The target is an HD domain-containing protein from an unclassified Sphingobacterium, possibly just one domain of it: MDLARLLKMIIIHDLVEAEAGDVSVLDQIRNPEIRKIKQQNEEQAILKIRQMLAKSNRQEIYDLFYEFEDKKTFEAKAANAIDKLEVQLQHNHADISTWEEVEYDLSFVIGKQVQFDQTFVLLKDLIEQQASQKLEEAGLNVSEIRERAISTFS

The starting binder is a 67-residue minibinder: MTKEEFIELLESIEENAEEEAQEIYESFSEPPKNPDELIARAVYHAMSKNSVKTTAKWLKELLEEAD

Predicted starting complex, target first:
Amino acid sequence: MDLARLLKMIIIHDLVEAEAGDVSVLDQIRNPEIRKIKQQNEEQAILKIRQMLAKSNRQEIYDLFYEFEDKKTFEAKAANAIDKLEVQLQHNHADISTWEEVEYDLSFVIGKQVQFDQTFVLLKDLIEQQASQKLEEAGLNVSEIRERAISTFS
Amino acid sequence: MTKEEFIELLESIEENAEEEAQEIYESFSEPPKNPDELIARAVYHAMSKNSVKTTAKWLKELLEEAD
Repeated sequence: MDLARLLKMIIIHDLVEAEAGDVSVLDQIRNPEIRKIKQQNEEQAILKIRQMLAKSNRQEIYDLFYEFEDKKTFEAKAANAIDKLEVQLQHNHADISTWEEVEYDLSFVIGKQVQFDQTFVLLKDLIEQQASQKLEEAGLNVSEIRERAISTFS
Repeated sequence: MTKEEFIELLESIEENAEEEAQEIYESFSEPPKNPDELIARAVYHAMSKNSVKTTAKWLKELLEEAD
């Protein structure tokens, strides 16, 4: 594991999102055209960031952004997985009254992004257990939600 | 990767995130071309110093509490 490469990819991804603007997963699911617009905005964002970089650093930063997007290296898979797990972990800490109904289901759909590594699977399972406990405490039927999530989003 | 190796990775992320964020900040050309670019770089630097460090801390706490 190359720690510096992992950290740079995470940081560069965050810079691109700050420049491009954040687009909710809900909006992307509801409208495929929003997903295209997000991709275009991110492409424009990395080009803008590239122009701000010193000449000697442009290629490295640009290549690390696309390594993150390509998800082929272990570092890129780990960076993407950390991003997905953090989003759900943060969501689990939010008050249940702020959740839209589709977000109940989205709690259970991270599995594919973490299958490359057993400890990432363990983390996903722990985060899903947190979501399950939160839903049960709110009086919701977790078994029904989990089945609906698999049928809708797998 | 084992759970122990992952915890060590998360600790290393916490310890090194600020240095890597600083290195990326230093990768921008000097001077900034206009005030908007100056502001953008300051925002980028402030964001990058904290977000990955916080995520690593949360994931580590979750793993350490698991039995």

The site is largely helical and hydrophobic. The binder's first helix lies along target L3, L7, K8 and I11, and the following loop meets target M52 to N57. Its second helix runs from target L15 and E19 past L89 to L123 and L126. All structures and outcomes here come from prediction, not from experiment. Each trial swaps binder residues in the template, the best design so far.

The first trial, S29→E, is predicted to improve binding. In the binder's loop, serine donates a side-chain hydrogen bond to the backbone of target M52. Glutamate gives that up but keeps the backbone pairing with M52 and the contact with target A54, and it reaches target R58 to form a salt bridge. Binder K33 also gains a hydrogen bond to the backbone of target Q51. These additions plausibly outweigh the lost bond, and E29 enters the template.

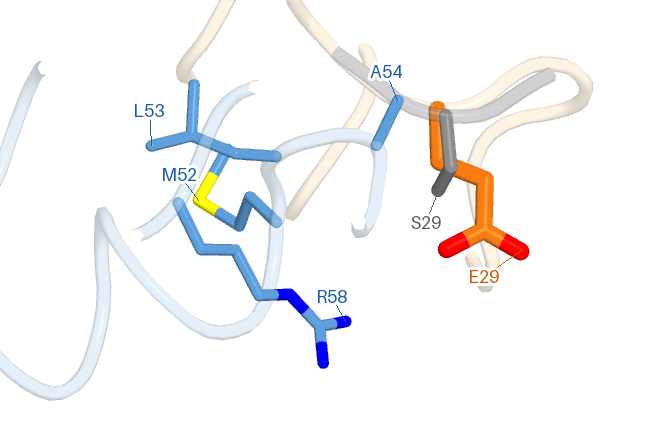
S29→E beside target M52, L53, A54 and R58, with the old side chain gray, the new one orange and target residues blue. Each close-up shows one of several predicted models, with close polar atoms joined by dashes; the discussion ignores those that don't recur across predictions.

P35→L brings a large predicted loss. Neither residue, at the start of the second helix, holds a steady target contact, yet the loop loses its links to target Q51, N57 and R58. Proline's rigid ring may help set the loop's path from a distance.

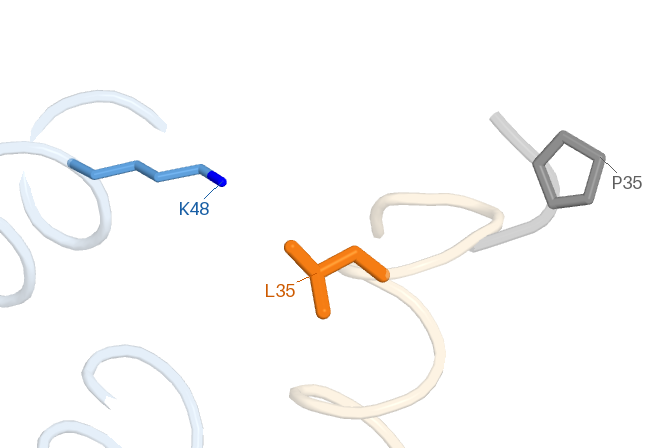
P35→L near target K48, with the old binder laid onto the new pose.

Together, N16→Y, Y44→I and A66→Y are predicted to impair binding severely. Y16 still touches target L3, and Y66, by the C-terminus, adds target L122 to its contact with L126. In the second helix, however, isoleucine keeps none of Y44's packing on target L15, I49 and M52, and cannot hydrogen-bond to E19. That makes it the likeliest cause, though the swaps are not separated.

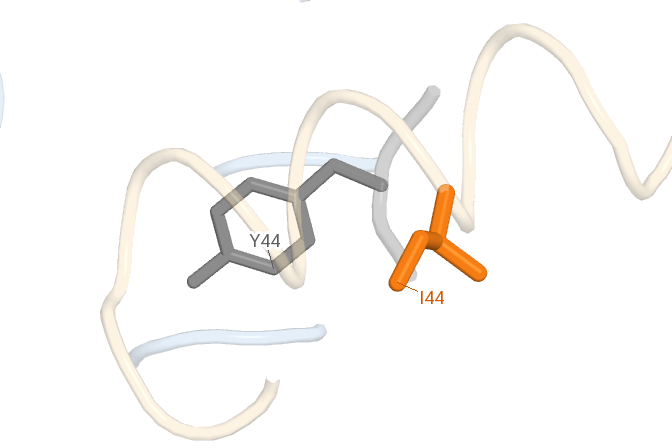
Y44→I, with the old binder laid onto the new pose and no target residues drawn.

With F6→N, the predicted loss is large. Phenylalanine in the first helix rests against target T119, F120 and L123, whereas the variant cannot be placed on the target with confidence. An amide probably fares badly in this greasy patch, where it has few hydrogen-bond partners.

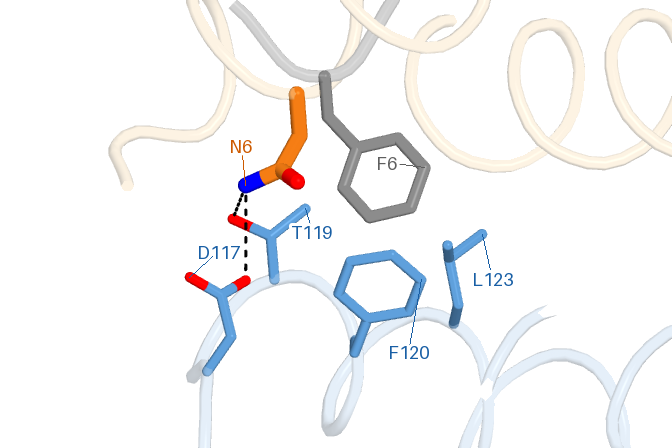
F6→N among target D117, T119, F120 and L123.

M1→Q is predicted to impair binding. The binder's first residue keeps its backbone hydrogen bonds to target D117 and T119 and adds one to Q118, but no longer packs against target F74. Methionine's nonpolar side chain seems to be worth more than the extra bond.

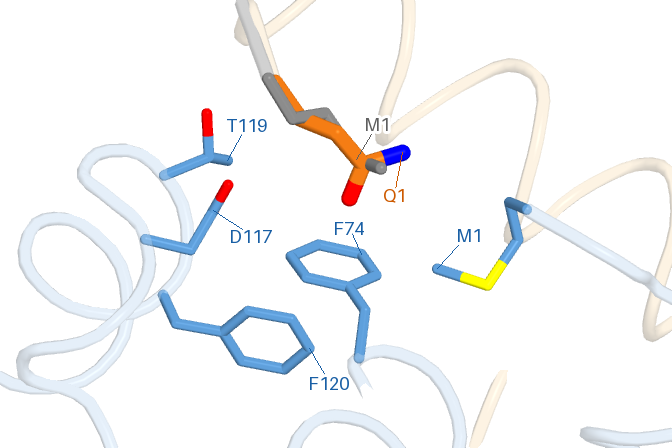
Binder M1→Q near target M1, F74, D117, T119 and F120.

Lengthening a first-helix amide by one carbon, N16→Q, gives a large predicted loss. Both residues touch target L3. Elsewhere, binder S12 loses target L3, K33 loses Q51 and Y44 loses I49, while the second helix picks up target L85 and H93. These scattered changes do not readily explain so big an effect.

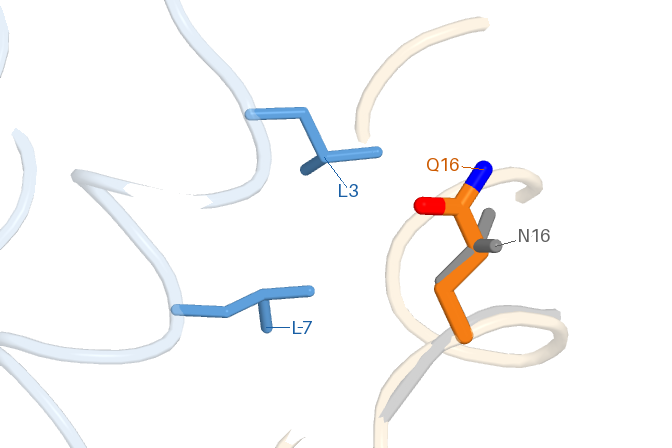
N16→Q next to target L3 and L7.

The next trial combines I24→V, E29→D and L59→P, and the predicted loss is severe. The binder adopts a different pose, with residue 24 on target L3 instead of K8 and I11. Aspartate keeps none of E29's contacts, and proline none of L59's packing on target I82 and L123. A proline within the second helix could disrupt it, but any of the three swaps may contribute.

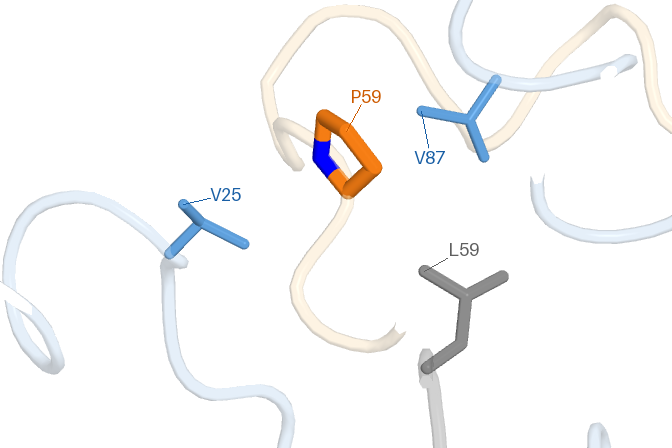
L59→P near target V25 and V87, with the old binder laid onto the new pose.

E23→A, K33→F and E37→D are jointly predicted to impair binding greatly. Each removes a contact: the first helix's salt bridge to target K8, the loop's hydrogen bond to target Q51, and the second helix's packing on target M52. Alanine lacks the charge, phenylalanine the donor and aspartate perhaps the reach. Their separate costs are unknown.

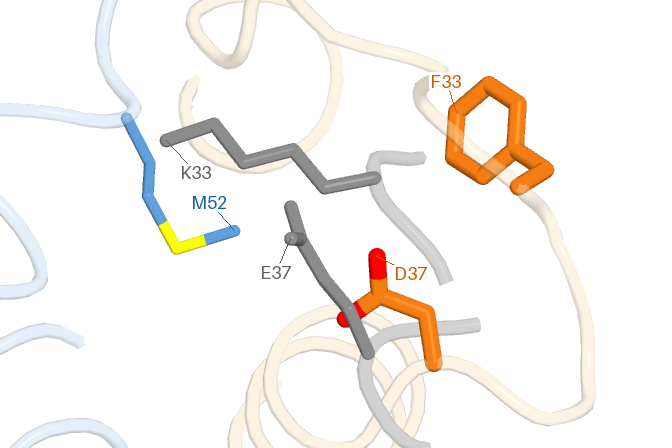
K33→F and E37→D by target M52, with the old binder laid onto the new pose.

For F28→D, the result is a large predicted loss. This loop phenylalanine covers target M52 and L53, and with aspartate no reliable pose emerges. Replacing a ring with a small charged group probably sacrifices hydrophobic packing and makes the position costly to bury.

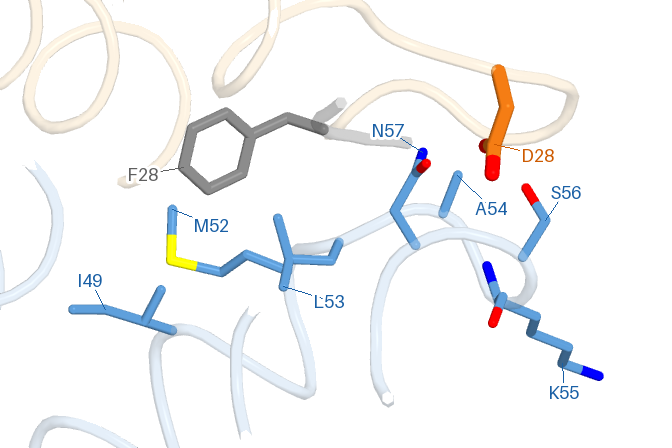
F28→D, laid onto the earlier pose, near target I49, M52, L53, A54 and N57.

Making K3→D, F6→N and S27→F at once is predicted to impair binding badly, and the binder's placement becomes uncertain. In the template, the backbone of K3 bonds to target T119, and that of S27 to target A54 and N57. Since F6→N has the same effect alone, this trial says little about the other two swaps.

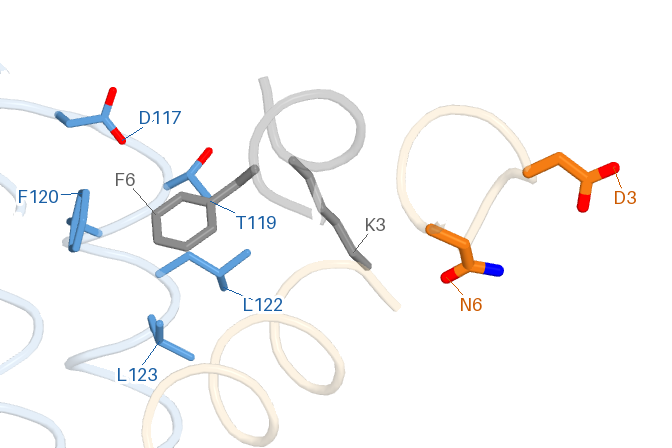
F6→N and K3→D, laid onto the earlier pose, near target D117, T119, F120, L122 and L123.

Three swaps in the first helix, F6→R, L9→I and I13→W, produce a large predicted loss. Again there is no dependable pose. Binder L9 normally packs on target M1 and L6, and binder I13 on target L7. Arginine brings charge to the patch around target F120, isoleucine branches closer to the backbone, and tryptophan may be too bulky. Any of these could be responsible.

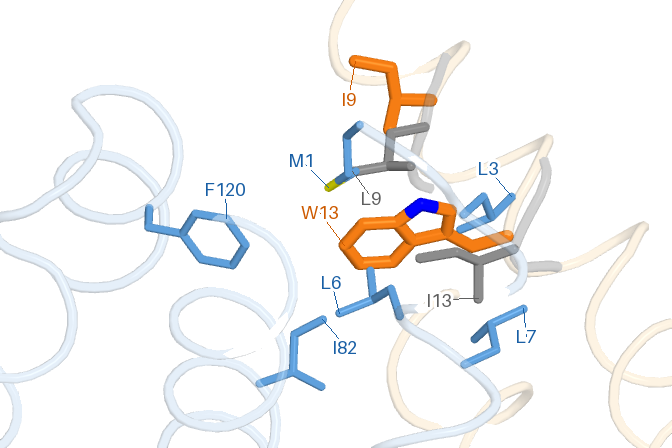
I13→W and L9→I among target M1, L3, L6, L7, I82 and F120.

The set F6→L, S27→G and Y44→R is predicted to impair binding. Leucine keeps target T119 and F120 but misses L123. Glycine preserves both backbone hydrogen bonds while losing the packing on target N57. Arginine forms a salt bridge with target E19 and touches A18, but abandons L15, I49 and M52. Thinner packing at all three positions may outweigh the new charge pair.

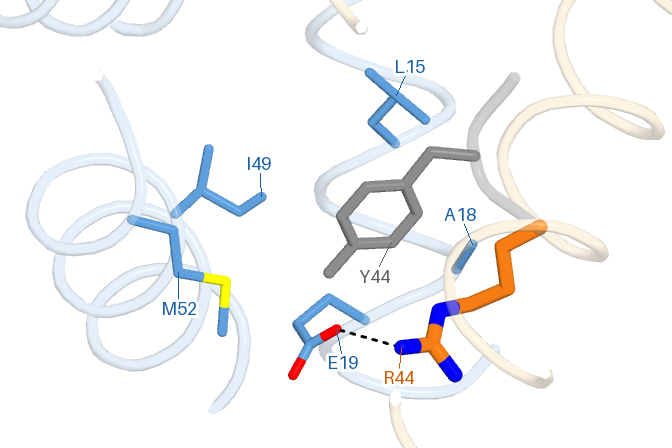
Y44→R with target L15, A18, E19, I49 and M52.

R41→K comes out as a predicted loss. This second-helix arginine only grazes target M52, and lysine makes no steady contact. The loop's links to target Q51 and R58 disappear, as does binder Y44's contact with target I49. Arginine may support its neighbours in a way that charge alone cannot.

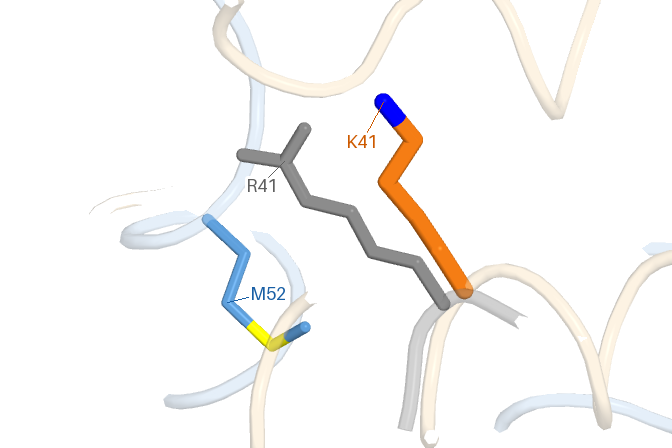
R41→K beside target M52.

With M1→N, K33→M and L59→Y, the predicted loss is large. The pose shifts, and binder residues 1 and 33 lose their target contacts. Tyrosine keeps target L123, trades I82 for L89 and hydrogen-bonds to the backbone of E86. Its bulk may displace the helix, although the other swaps confound that reading.

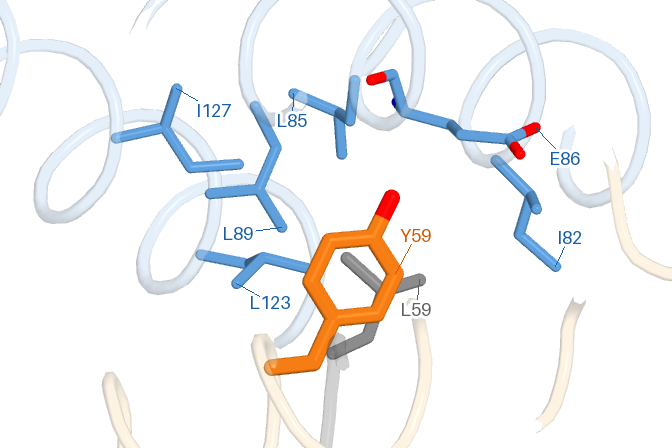
L59→Y among target I82, L85, E86, L89, L123 and I127.

Shortening a first-helix acid, E20→D, is predicted to impair binding sharply. Glutamate lies against target A4, L7, K8 and I11, while the aspartate variant has no convincing placement. The charge is unchanged, so the extra methylene probably matters, providing packing and holding the carboxylate clear of nonpolar neighbours. Aspartate is also a poorer helix former.

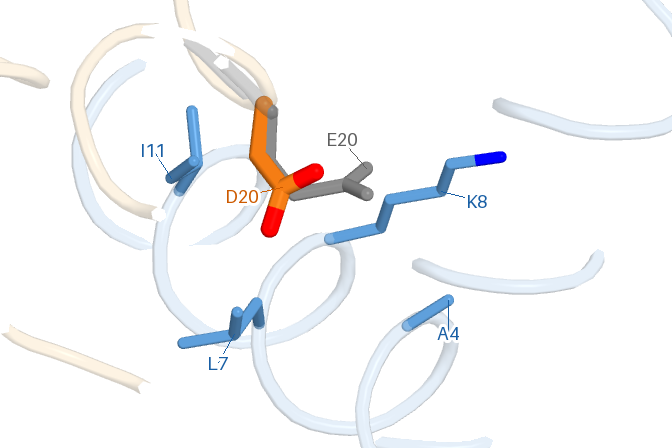
E20→D against target A4, L7, K8 and I11.

F6→G, A46→G and W58→Q together yield a predicted gain. G6 only brushes target T119, while binder M1 now packs on target D117, T119 and F120, apparently using space the ring has left. Position 46, in the second helix, has no steady contact before or after. Further along, glutamine keeps tryptophan's contact with target L89 and replaces packing on Q90 with a hydrogen bond. Binder V52 loses target L7.

No swap can take the credit alone, but all three join the template. The ring at position 6 is evidently dispensable in this setting, so the earlier trouble with asparagine may owe more to putting a polar group there.

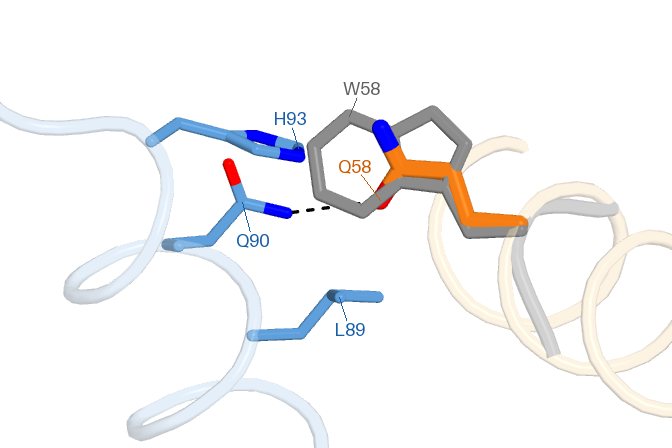
W58→Q alongside target L89, Q90 and H93.

M47→Q leaves predicted binding essentially unchanged. Methionine in the second helix packs on target D14, L15 and A18, whereas glutamine just skims A18. Binder Y44 gains packing on target E19, which may compensate. The template keeps M47.

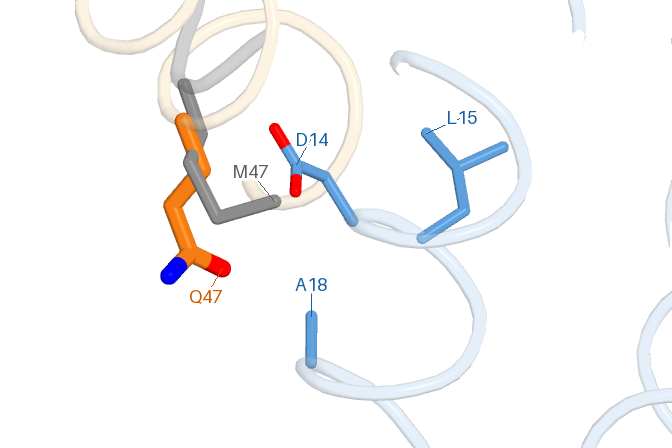
M47→Q near target D14, L15 and A18.

For E37→Y, the outcome is a predicted loss. Both side chains pack on target M52 from the second helix, so the ring finds no new partner. The contacts leave the loss unexplained.

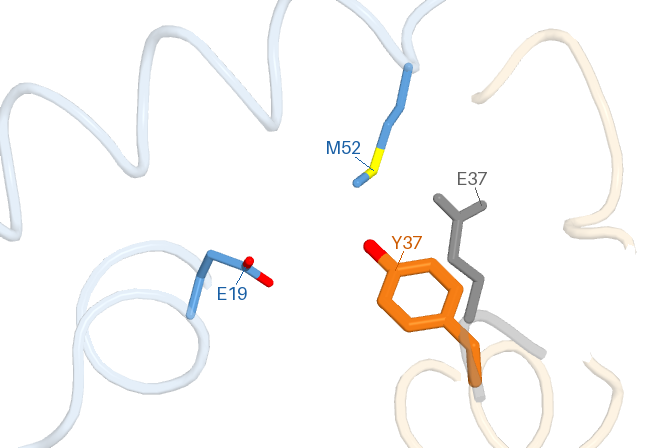
E37→Y near target E19 and M52, with the old binder laid onto the new pose.

The best design overall carries S29→E, F6→G, A46→G and W58→Q: MTKEEGIELLESIEENAEEEAQEIYESFEEPPKNPDELIARAVYHGMSKNSVKTTAKQLKELLEEAD

Its interface is modelled with confidence, and it shows a large predicted gain over the start, although the salt bridge to target R58 is no longer among its steady contacts.

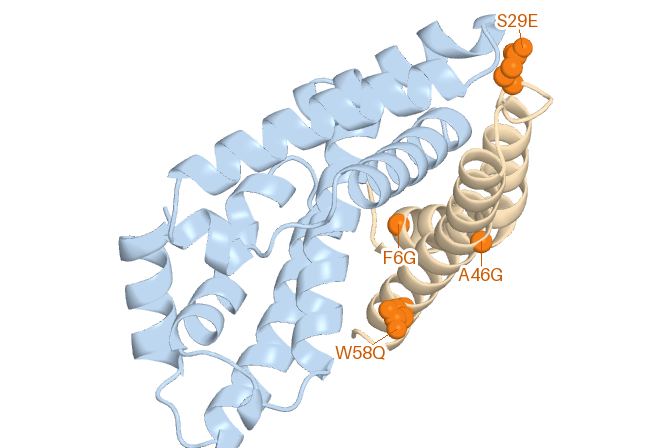
The final complex, with the target pale blue, the binder pale orange and side chains that differ from the start as orange spheres.

For this target, the predictions favor nonpolar packing bordered by well-placed polar groups. The clearest single-swap evidence supports binder F28 over target M52 and L53, the full length of E20 against target L7, K8 and I11, glutamate at 29, and methionine at 1 by the target's D117 to F120 stretch. Combined swaps suggest, less firmly, tyrosine at 44 to pack on target L15 and bond to E19, leucine at 59 against target I82 and L123, and glutamine at 58 beside target Q90. Binder L9, I13, L62 and L63 supply further hydrophobic cover, while position 47 tolerates glutamine.

The predictions also favor keeping P35, R41, N16 and E37, though their direct contacts are sparse or absent. They disfavor polar side chains at 6, aspartate at 20 or 28, and probably proline within the second helix. Even conservative swaps deserve caution, since N16→Q, E20→D and R41→K are all predicted to impair binding.